User: The target is the bacterial toxin 50 domain-containing protein from Staphylococcus.

Target sequence: MKGKQTPSYTLLKNDELNKMLNQKFGTGRLIIENERKWKNKEIINFGQIIGKYYIDGKFIETKWGTVHYSKTGSHIIPNGKEGK

Starting nanobody, numbered sequentially along the chain: EVQLVESGGGLVQPGGSLRLSCAASGVSSNVLVMGWFRQAPGKGREFVATHVRRGGRSRTNYADSVKGRFTISRDNAGNSVYLQMNSLRAEDTAVYYCLFADPGIDPDSDEYNYWGQGTQVTVSS

Backbone model:
């Protein structure tokens, strides 16, 4: 079963993703664990297709991504609507 | 030690206004995330408003239930965040908490999440 997992991937170059992040950071939902801990993540609807995610044996296009913040940089992992 | 002190809560009639303040000490003025969350009795803590600063830019975001009525702002000279609440409704009754948060060098071990103790807002006839 686990040998069939395939990770999400982006359809855009890194510089385009960075531009979209600069436009959309802070507009999404911050992920708070146990009502106490911001997990350095923000779920954003980017308003355009940014990549694909894998579910039920298929790759599906998505406008949604989770931003992973860090002090040295940030990156975007595409996922389903509202982070699913 | 980091301390966040909320103030400005109270009892107000529907349609009224309150201004919440959150003053921080021991925190850098470069904190990425500042915001307000609220918790009504018997419910989980829910998002109200955020002010996110990144790369010299700032963005604000609001829960749909408060858009057009609430405004978050930030004091550039100090580590304070504010929530102006207008046109208050009974469903806005909750304890309001401020959040100051920043990612650490290690995002998995981060301890840069600071919450205030809360201030009560009660909207009642």
């Amino acid at each position: 079963m686990k040998g069939k997992q395939t990770p999400s991937y982006t359809l855009l170059k890194n510089d385009e993703l960075n531009k979209m992040l600069n436009q959309k950071f802070g507009t999404g939902r911050l992920i708070i664990e146990n009502e106490r801990k911001w997990k350095n993540k923000e779920i954003i609807n980017f308003g355009q297709i940014i990549g694909k995610y894998y579910i039920d044996g298929k790759f599906i296009e998505t406008k949604w991504g989770t931003v992973h913040y860090s002090k040295t940089g940030s990156h975007i992992i595409p996922n389903g609507k509202e982070g699913k | 030690e980091v301390q966040l002190v909320e103030s400005g809560g109270g009892l107000v009639q529907p349609g009224g206004s309150l201004r919440l303040s959150c003053a921080a000490s021991g925190v850098s003025s470069n904190v990425l995330v500042m915001g307000w969350f609220r918790q009504a009795p018997g419910k989980g803590r829910e998002f109200v408003a955020t002010h996110v600063r990144r790369g010299g830019r700032s963005r604000t975001n609001y829960a749909d239930s408060v858009k057009g009525r609430f405004t978050i702002s930030r004091d550039n000279a100090g580590n304070s965040v504010y929530l102006q609440m207008n046109s208050l409704r009974a469903e806005d009754t909750a304890v309001y908490y401020c959040l100051f948060a920043d990612p650490g060098i290690d995002p998995d071990s981060d301890e840069y999440n600071y919450w205030g103790q809360g201030t009560q807002v009660t909207v009642s006839s």

Reply: All structures and binding changes here are computed, reflecting how a prediction model rates each variant's interface, and none is measured.

User: What does lysine in place of the binder's Asp110, in CDR3, do?

Reply: Asp110 forms a salt bridge with the target's Lys37. The mutant is a poorer predicted binder than the starting design, which remains the parent. Lys110 finds no steady partner, and binder Asn61 loses target Thr27. Repulsion from Lys37 is a plausible cause.

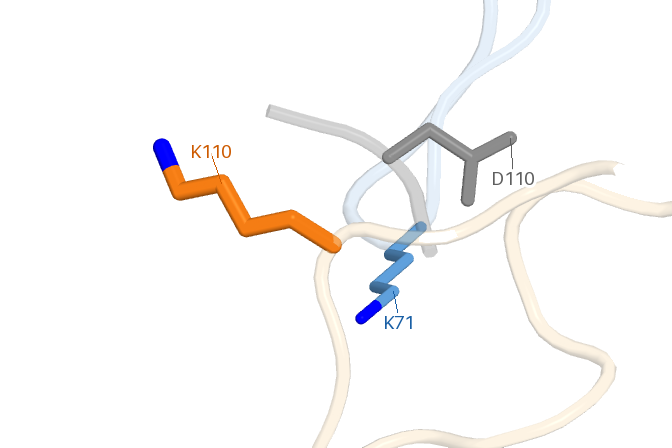
Lysine (orange) in place of Asp110 (gray), with target Lys71 (blue) and the old binder overlaid on the new pose. In every panel, a dashed line is a polar contact in that particular model; the discussion ignores those that don't recur across predictions.

User: And proline in place of Arg54, in CDR2?

Reply: Arg54 rests against target Leu21 and Phe25 and hydrogen-bonds to Asn22. The modelled interface deteriorates sharply, so the parent stays. The mutant cannot be placed reliably; proline may distort the loop as well as remove those contacts.

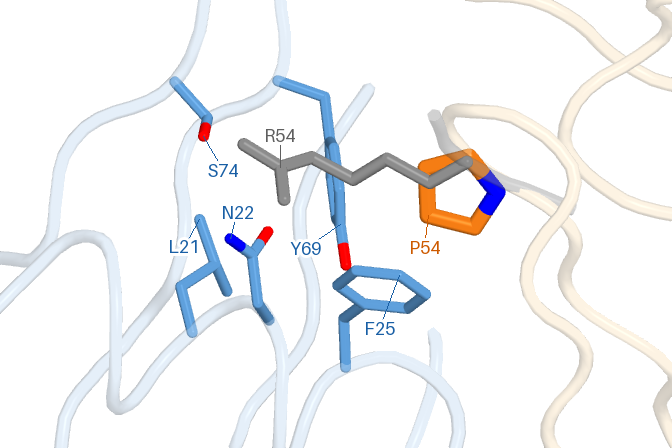
Proline in place of Arg54, with target Leu21, Asn22, Phe25, Tyr69 and Ser74.

User: What about arginine in place of Asn113, in CDR3?

Reply: Asn113 lies against target Lys37 and Trp38 and hydrogen-bonds to the Trp38 backbone. Predicted binding is poorer, and the change is dropped. Arg113 makes no lasting contact, and framework hydrogen bonds to target Glu35 and Thr27 disappear. A long, positive side chain probably fits badly beside Lys37.

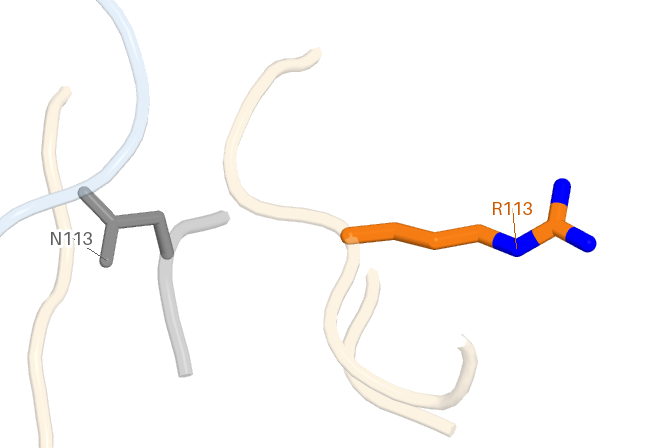
Arginine in place of Asn113, with the old binder overlaid on the new pose.

User: Proline in place of Gly104, in the same loop?

Reply: Gly104 only grazes target Asn40 and Lys71. The modelled interface is essentially unchanged, and the parent stays. Proline grazes the same residues, so the loop seems to tolerate stiffening here.

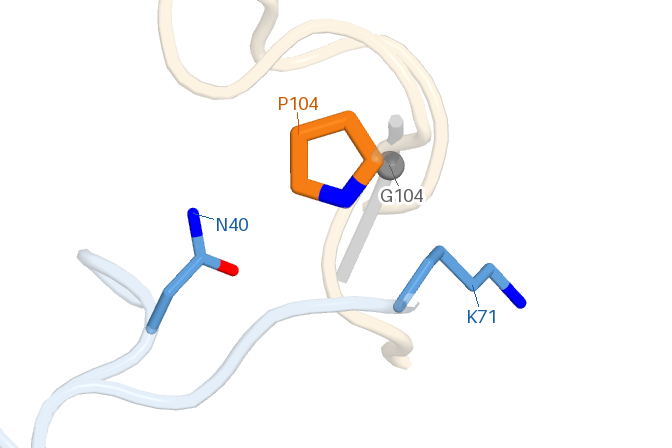
Proline in place of Gly104, with target Asn40 and Lys71.

User: How about leucine in place of Arg57, in CDR2, with alanine in place of Ser109, in CDR3?

Reply: Arg57 leans on target Phe25, while Ser109 has no steady partner. This mutant is a better predicted binder and becomes the parent. Leu57 touches both Phe25 and Asn22, Ala109 stays free, and binder Gly104 gains a backbone hydrogen bond with target Lys71. Leucine plausibly suits the aromatic ring, but neither change can be credited alone.

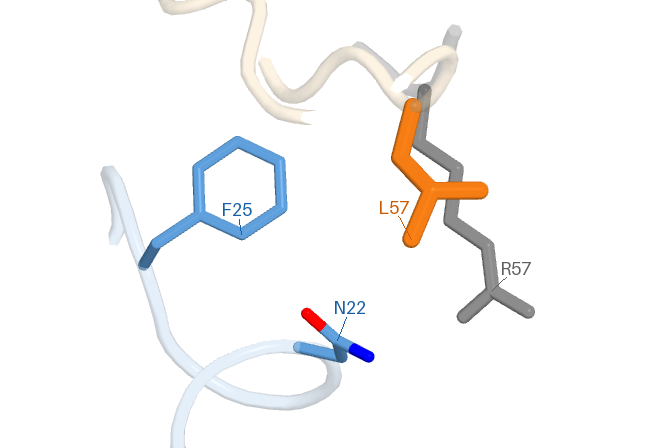
Leucine in place of Arg57, with target Asn22 and Phe25.

User: Leucine in place of Val52, in CDR2?

Reply: Val52 sits against target Phe25 and Gly26. The modelled interface improves, and Leu52 is carried forward. It has the same partners, so its extra carbon may simply fill the space more snugly.

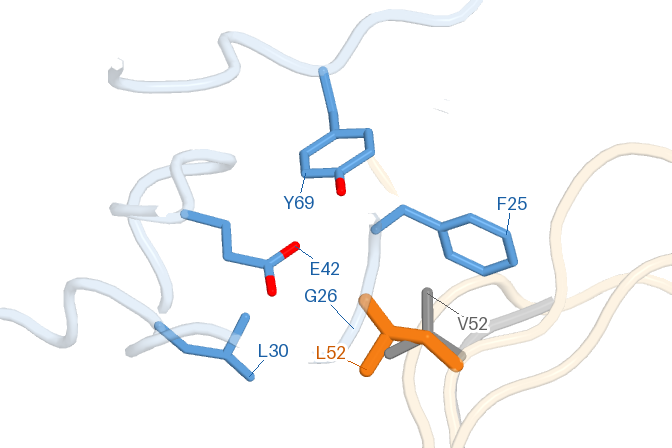
Leucine in place of Val52, with target Phe25, Gly26, Leu30, Glu42 and Tyr69.

User: What happens with asparagine in place of Arg59, also in CDR2?

Reply: In the parent, Arg59 hydrogen-bonds to the backbone of target Asn22 and Phe25 and touches Gln23 and Phe25. The result is a better predicted binder, which takes over as parent. Asn59 bonds to the backbone of Gln23 and Phe25 and still rests on Phe25. A short, neutral amide may satisfy that backbone with less flexibility to give up.

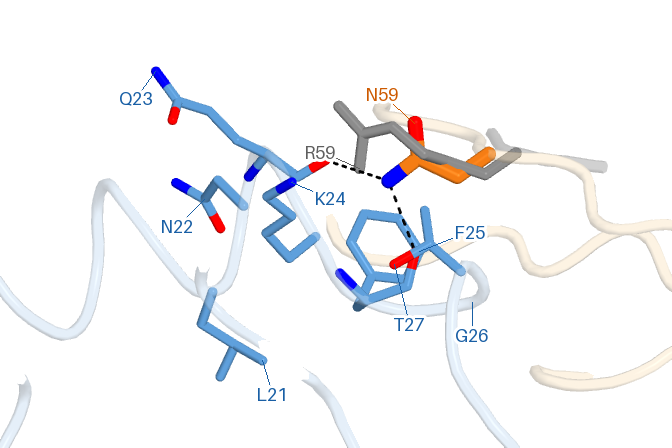
Asparagine in place of Arg59, with target Leu21 through Thr27.

User: Glutamine in place of Pro103, in CDR3?

Reply: Pro103 nestles against target Trp38, Tyr69 and Ser70. The modelled interface deteriorates, so proline stays. Glutamine keeps only Ser70, suggesting that the compact, nonpolar ring suits the two aromatic residues better.

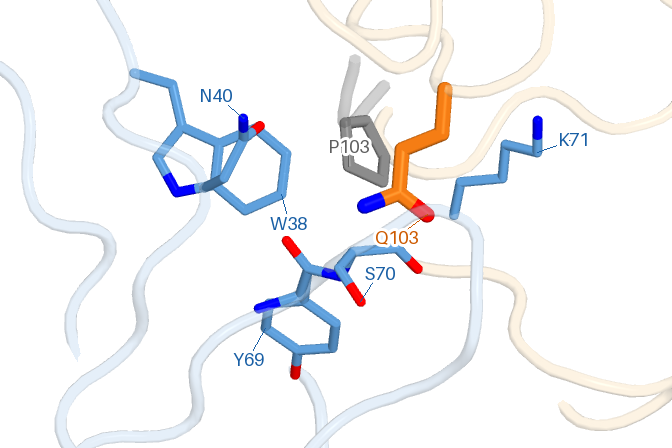
Glutamine in place of Pro103, with target Trp38, Asn40, Tyr69, Ser70 and Lys71.

User: And phenylalanine in place of both Leu52 and Asn59, in CDR2?

Reply: Both touch target Phe25; Leu52 also meets Gly26, and Asn59 bonds to the target backbone. This is a far poorer predicted binder, and the parent stands. Phe52 additionally reaches target Leu30, Glu42 and Tyr69, while Phe59 touches Asn22, Gln23 and Phe25 without the hydrogen bonds. Crowding or the lost bonds could be responsible, but the two changes cannot be separated.

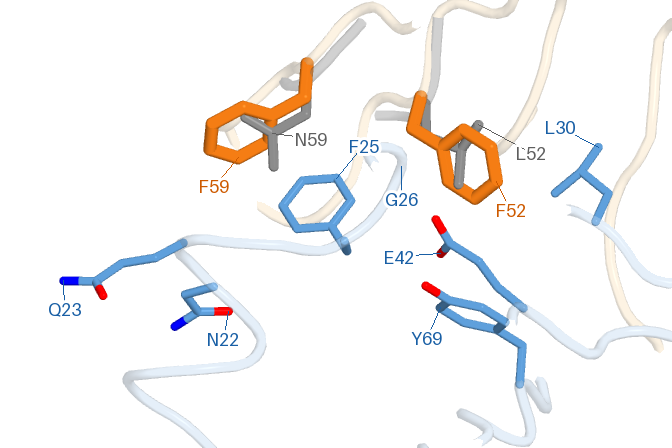
Phenylalanine in place of Leu52 and Asn59, with target Asn22, Gln23, Phe25, Gly26, Leu30, Glu42 and Tyr69.

User: Tyrosine in place of Asp110?

Reply: In the current parent, Asp110 merely brushes target Lys37. Predicted binding holds level, and the change is not kept. Tyrosine lies against Lys37 and Asn40 and hydrogen-bonds to the Trp38 backbone; why these contacts bring no gain is unclear.

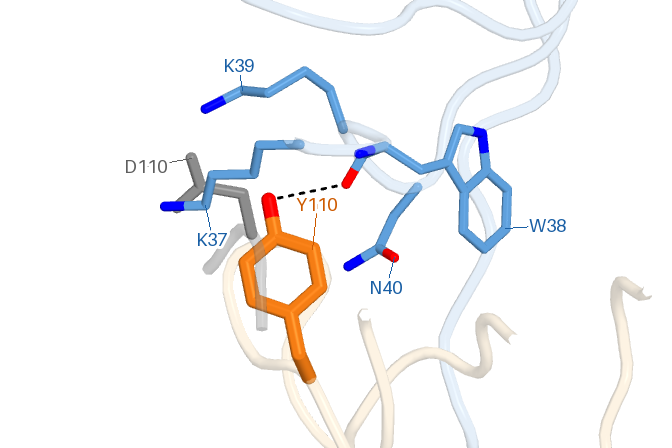
Tyrosine in place of Asp110, with target Lys37 through Asn40 and the old binder overlaid on the new pose.

User: Arginine in place of Pro107, in CDR3?

Reply: Pro107 skims target Asn40, Tyr69 and Ser70. The modelled interface hardly moves, leaving the parent in place. Arginine settles on no target residue, and there was probably little to lose.

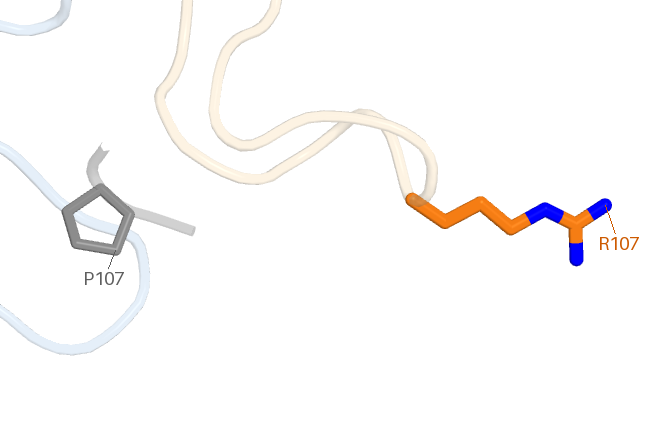
Arginine in place of Pro107, with the old binder overlaid on the new pose.

User: What about proline in place of Asp110?

Reply: The aspartate has just its faint contact with target Lys37. The mutant is a comparable predicted binder, and the parent stays. Proline makes no steady contact, so this parent apparently does not depend on the negative charge.

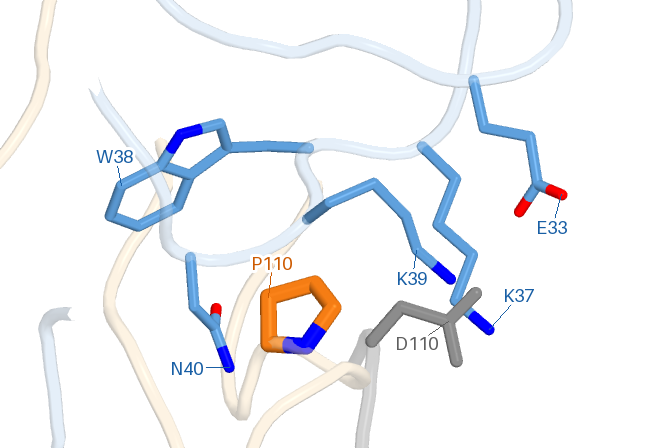
Proline in place of Asp110, with target Glu33 and Lys37 through Asn40.

User: Glutamate in place of Gly104?

Reply: Gly104 lightly touches target Asn40, Ser70 and Lys71. The modelled interface deteriorates, so glycine stays. Glutamate rests against Lys71 without a salt bridge, and binder Leu32 loses target Trp38. Since proline was tolerated earlier, glutamate's length or charge may be shifting the loop.

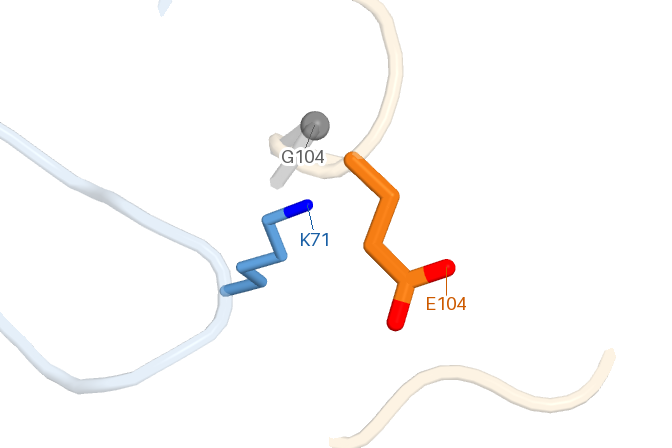
Glutamate in place of Gly104, with target Lys71.

User: Phenylalanine in place of Ser58, in CDR2?

Reply: Ser58 is at the fringe of target Phe25. The change gives a poorer predicted binder and is discarded. Phenylalanine's contact is just as marginal, and though binder Arg54 gains a hydrogen bond to target Ser74, the contacts do not explain the decline.

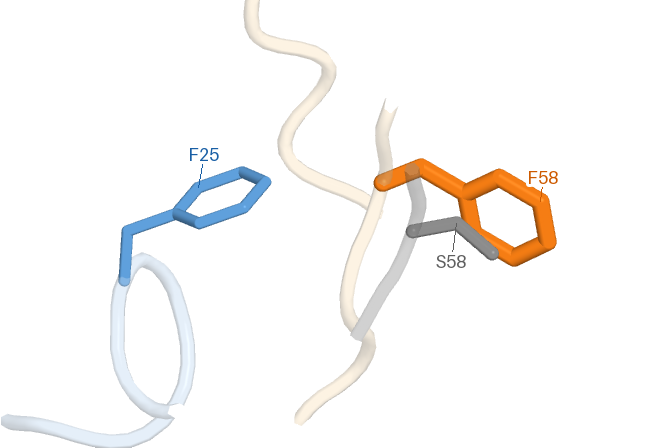
Phenylalanine in place of Ser58, with target Phe25.

User: Asparagine in place of Leu32, in CDR1?

Reply: Leu32 presses against target Trp38 and Tyr69. The modelled interface deteriorates, and leucine is retained. Asparagine holds neither ring, probably because a polar amide is a weak substitute for a hydrophobic side chain here.

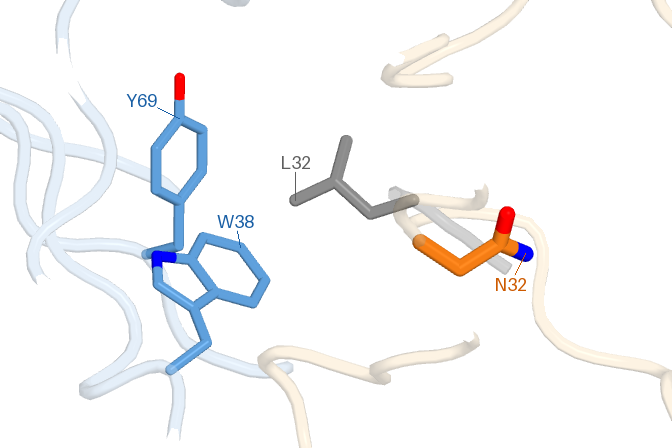
Asparagine in place of Leu32, with target Trp38 and Tyr69.

User: Leucine in place of Ile105, together with isoleucine in place of Ala109, both in CDR3?

Reply: Ile105 grazes target Lys71, and Ala109 has a backbone hydrogen bond with target Asn40. Predicted binding is about the same, so the parent continues. Leu105 also grazes Lys71, while Ile109 loses the bond, suggesting that both positions are peripheral.

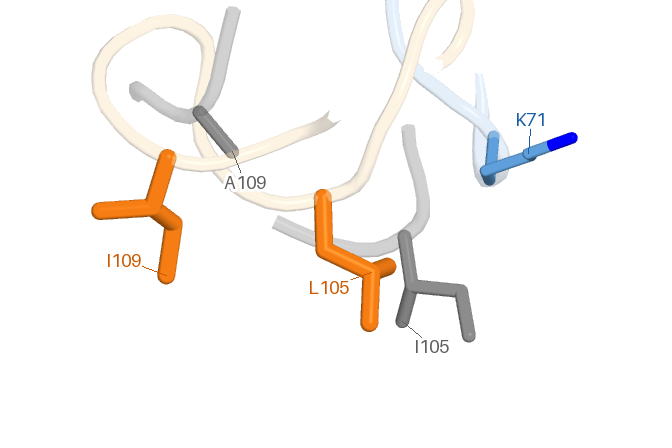
Leucine in place of Ile105 and isoleucine in place of Ala109, with target Lys71.

User: Leucine in place of Asp110?

Reply: Asp110 still only brushes target Lys37. The modelled interface is neither better nor worse, and aspartate stays. Leucine lies along Lys37. The position seems to accept varied neutral residues; only lysine, tried in the starting design, lowered the prediction.

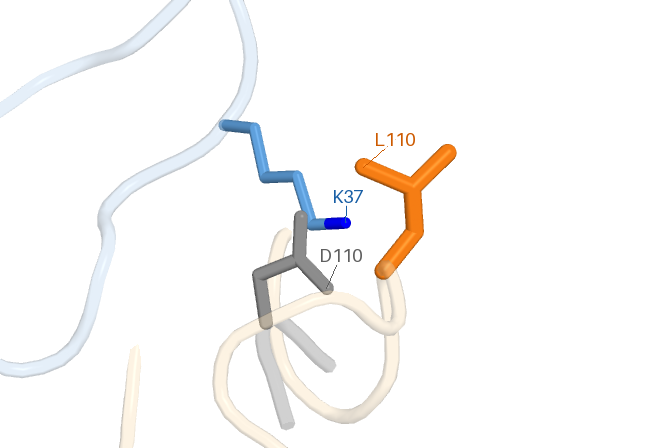
Leucine in place of Asp110, with target Lys37.

User: And histidine in place of Arg54?

Reply: Arg54 retains its contacts with target Leu21, Phe25 and Asn22. The mutant is an equivalent predicted binder, and the parent is kept. Histidine touches target Phe25, Tyr69 and Gly73 and hydrogen-bonds to Ser74. These contacts appear to make up for the lost ones, which proline evidently could not do.

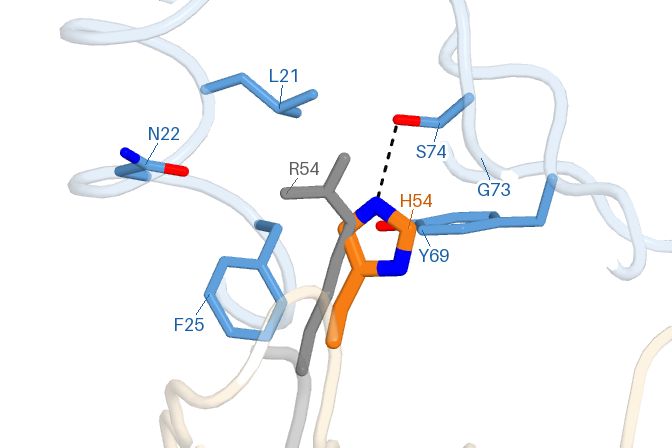
Histidine in place of Arg54, with target Leu21, Asn22, Phe25, Tyr69, Gly73 and Ser74.

User: Which design is best overall?

Reply: The current parent, carrying Leu52, Leu57, Asn59 and Ala109, is a far better predicted binder than the start, with a confidently modelled interface.

Its sequence: EVQLVESGGGLVQPGGSLRLSCAASGVSSNVLVMGWFRQAPGKGREFVATHLRRGGLSNTNYADSVKGRFTISRDNAGNSVYLQMNSLRAEDTAVYYCLFADPGIDPDADEYNYWGQGTQVTVSS

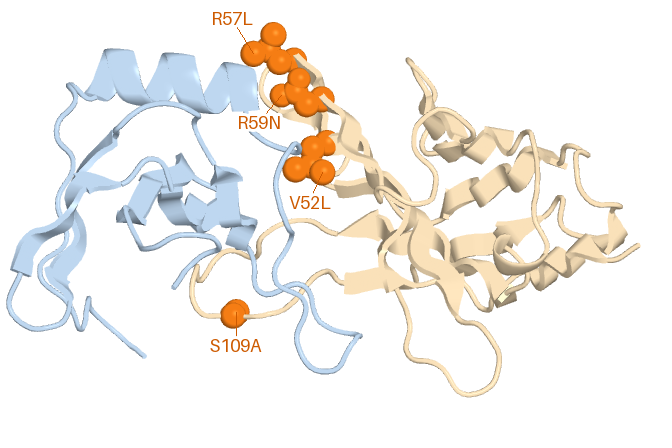
The whole final complex, with the target pale blue, the binder pale orange and the changed side chains as orange spheres.

User: What does this target want from a binder?

Reply: The predictions favor covering two aromatic patches. Around target Phe25, they favor CDR2 with leucine at 52, a short hydrogen-bonding amide at 59, and arginine or histidine at 54. Leucine also fits at 57, though it was tested only alongside Ala109.

At target Trp38 and Tyr69, they favor nonpolar Leu32 and Pro103, with Asn113 bonding to the Trp38 backbone. Binder Val33 and Ala101 also cover Trp38, Asp102 pairs with target Lys71, and framework Arg45, Asn61 and Trp115 bond to the target backbone, though none of these was varied.

Binder positions 105, 107, 109 and 110 look fairly tolerant. The predictions argue against positive charge at 110 or 113 near target Lys37, polar replacements at 32 or 103, proline at 54, glutamate at 104, and phenylalanine at 58 or at 52 and 59 together.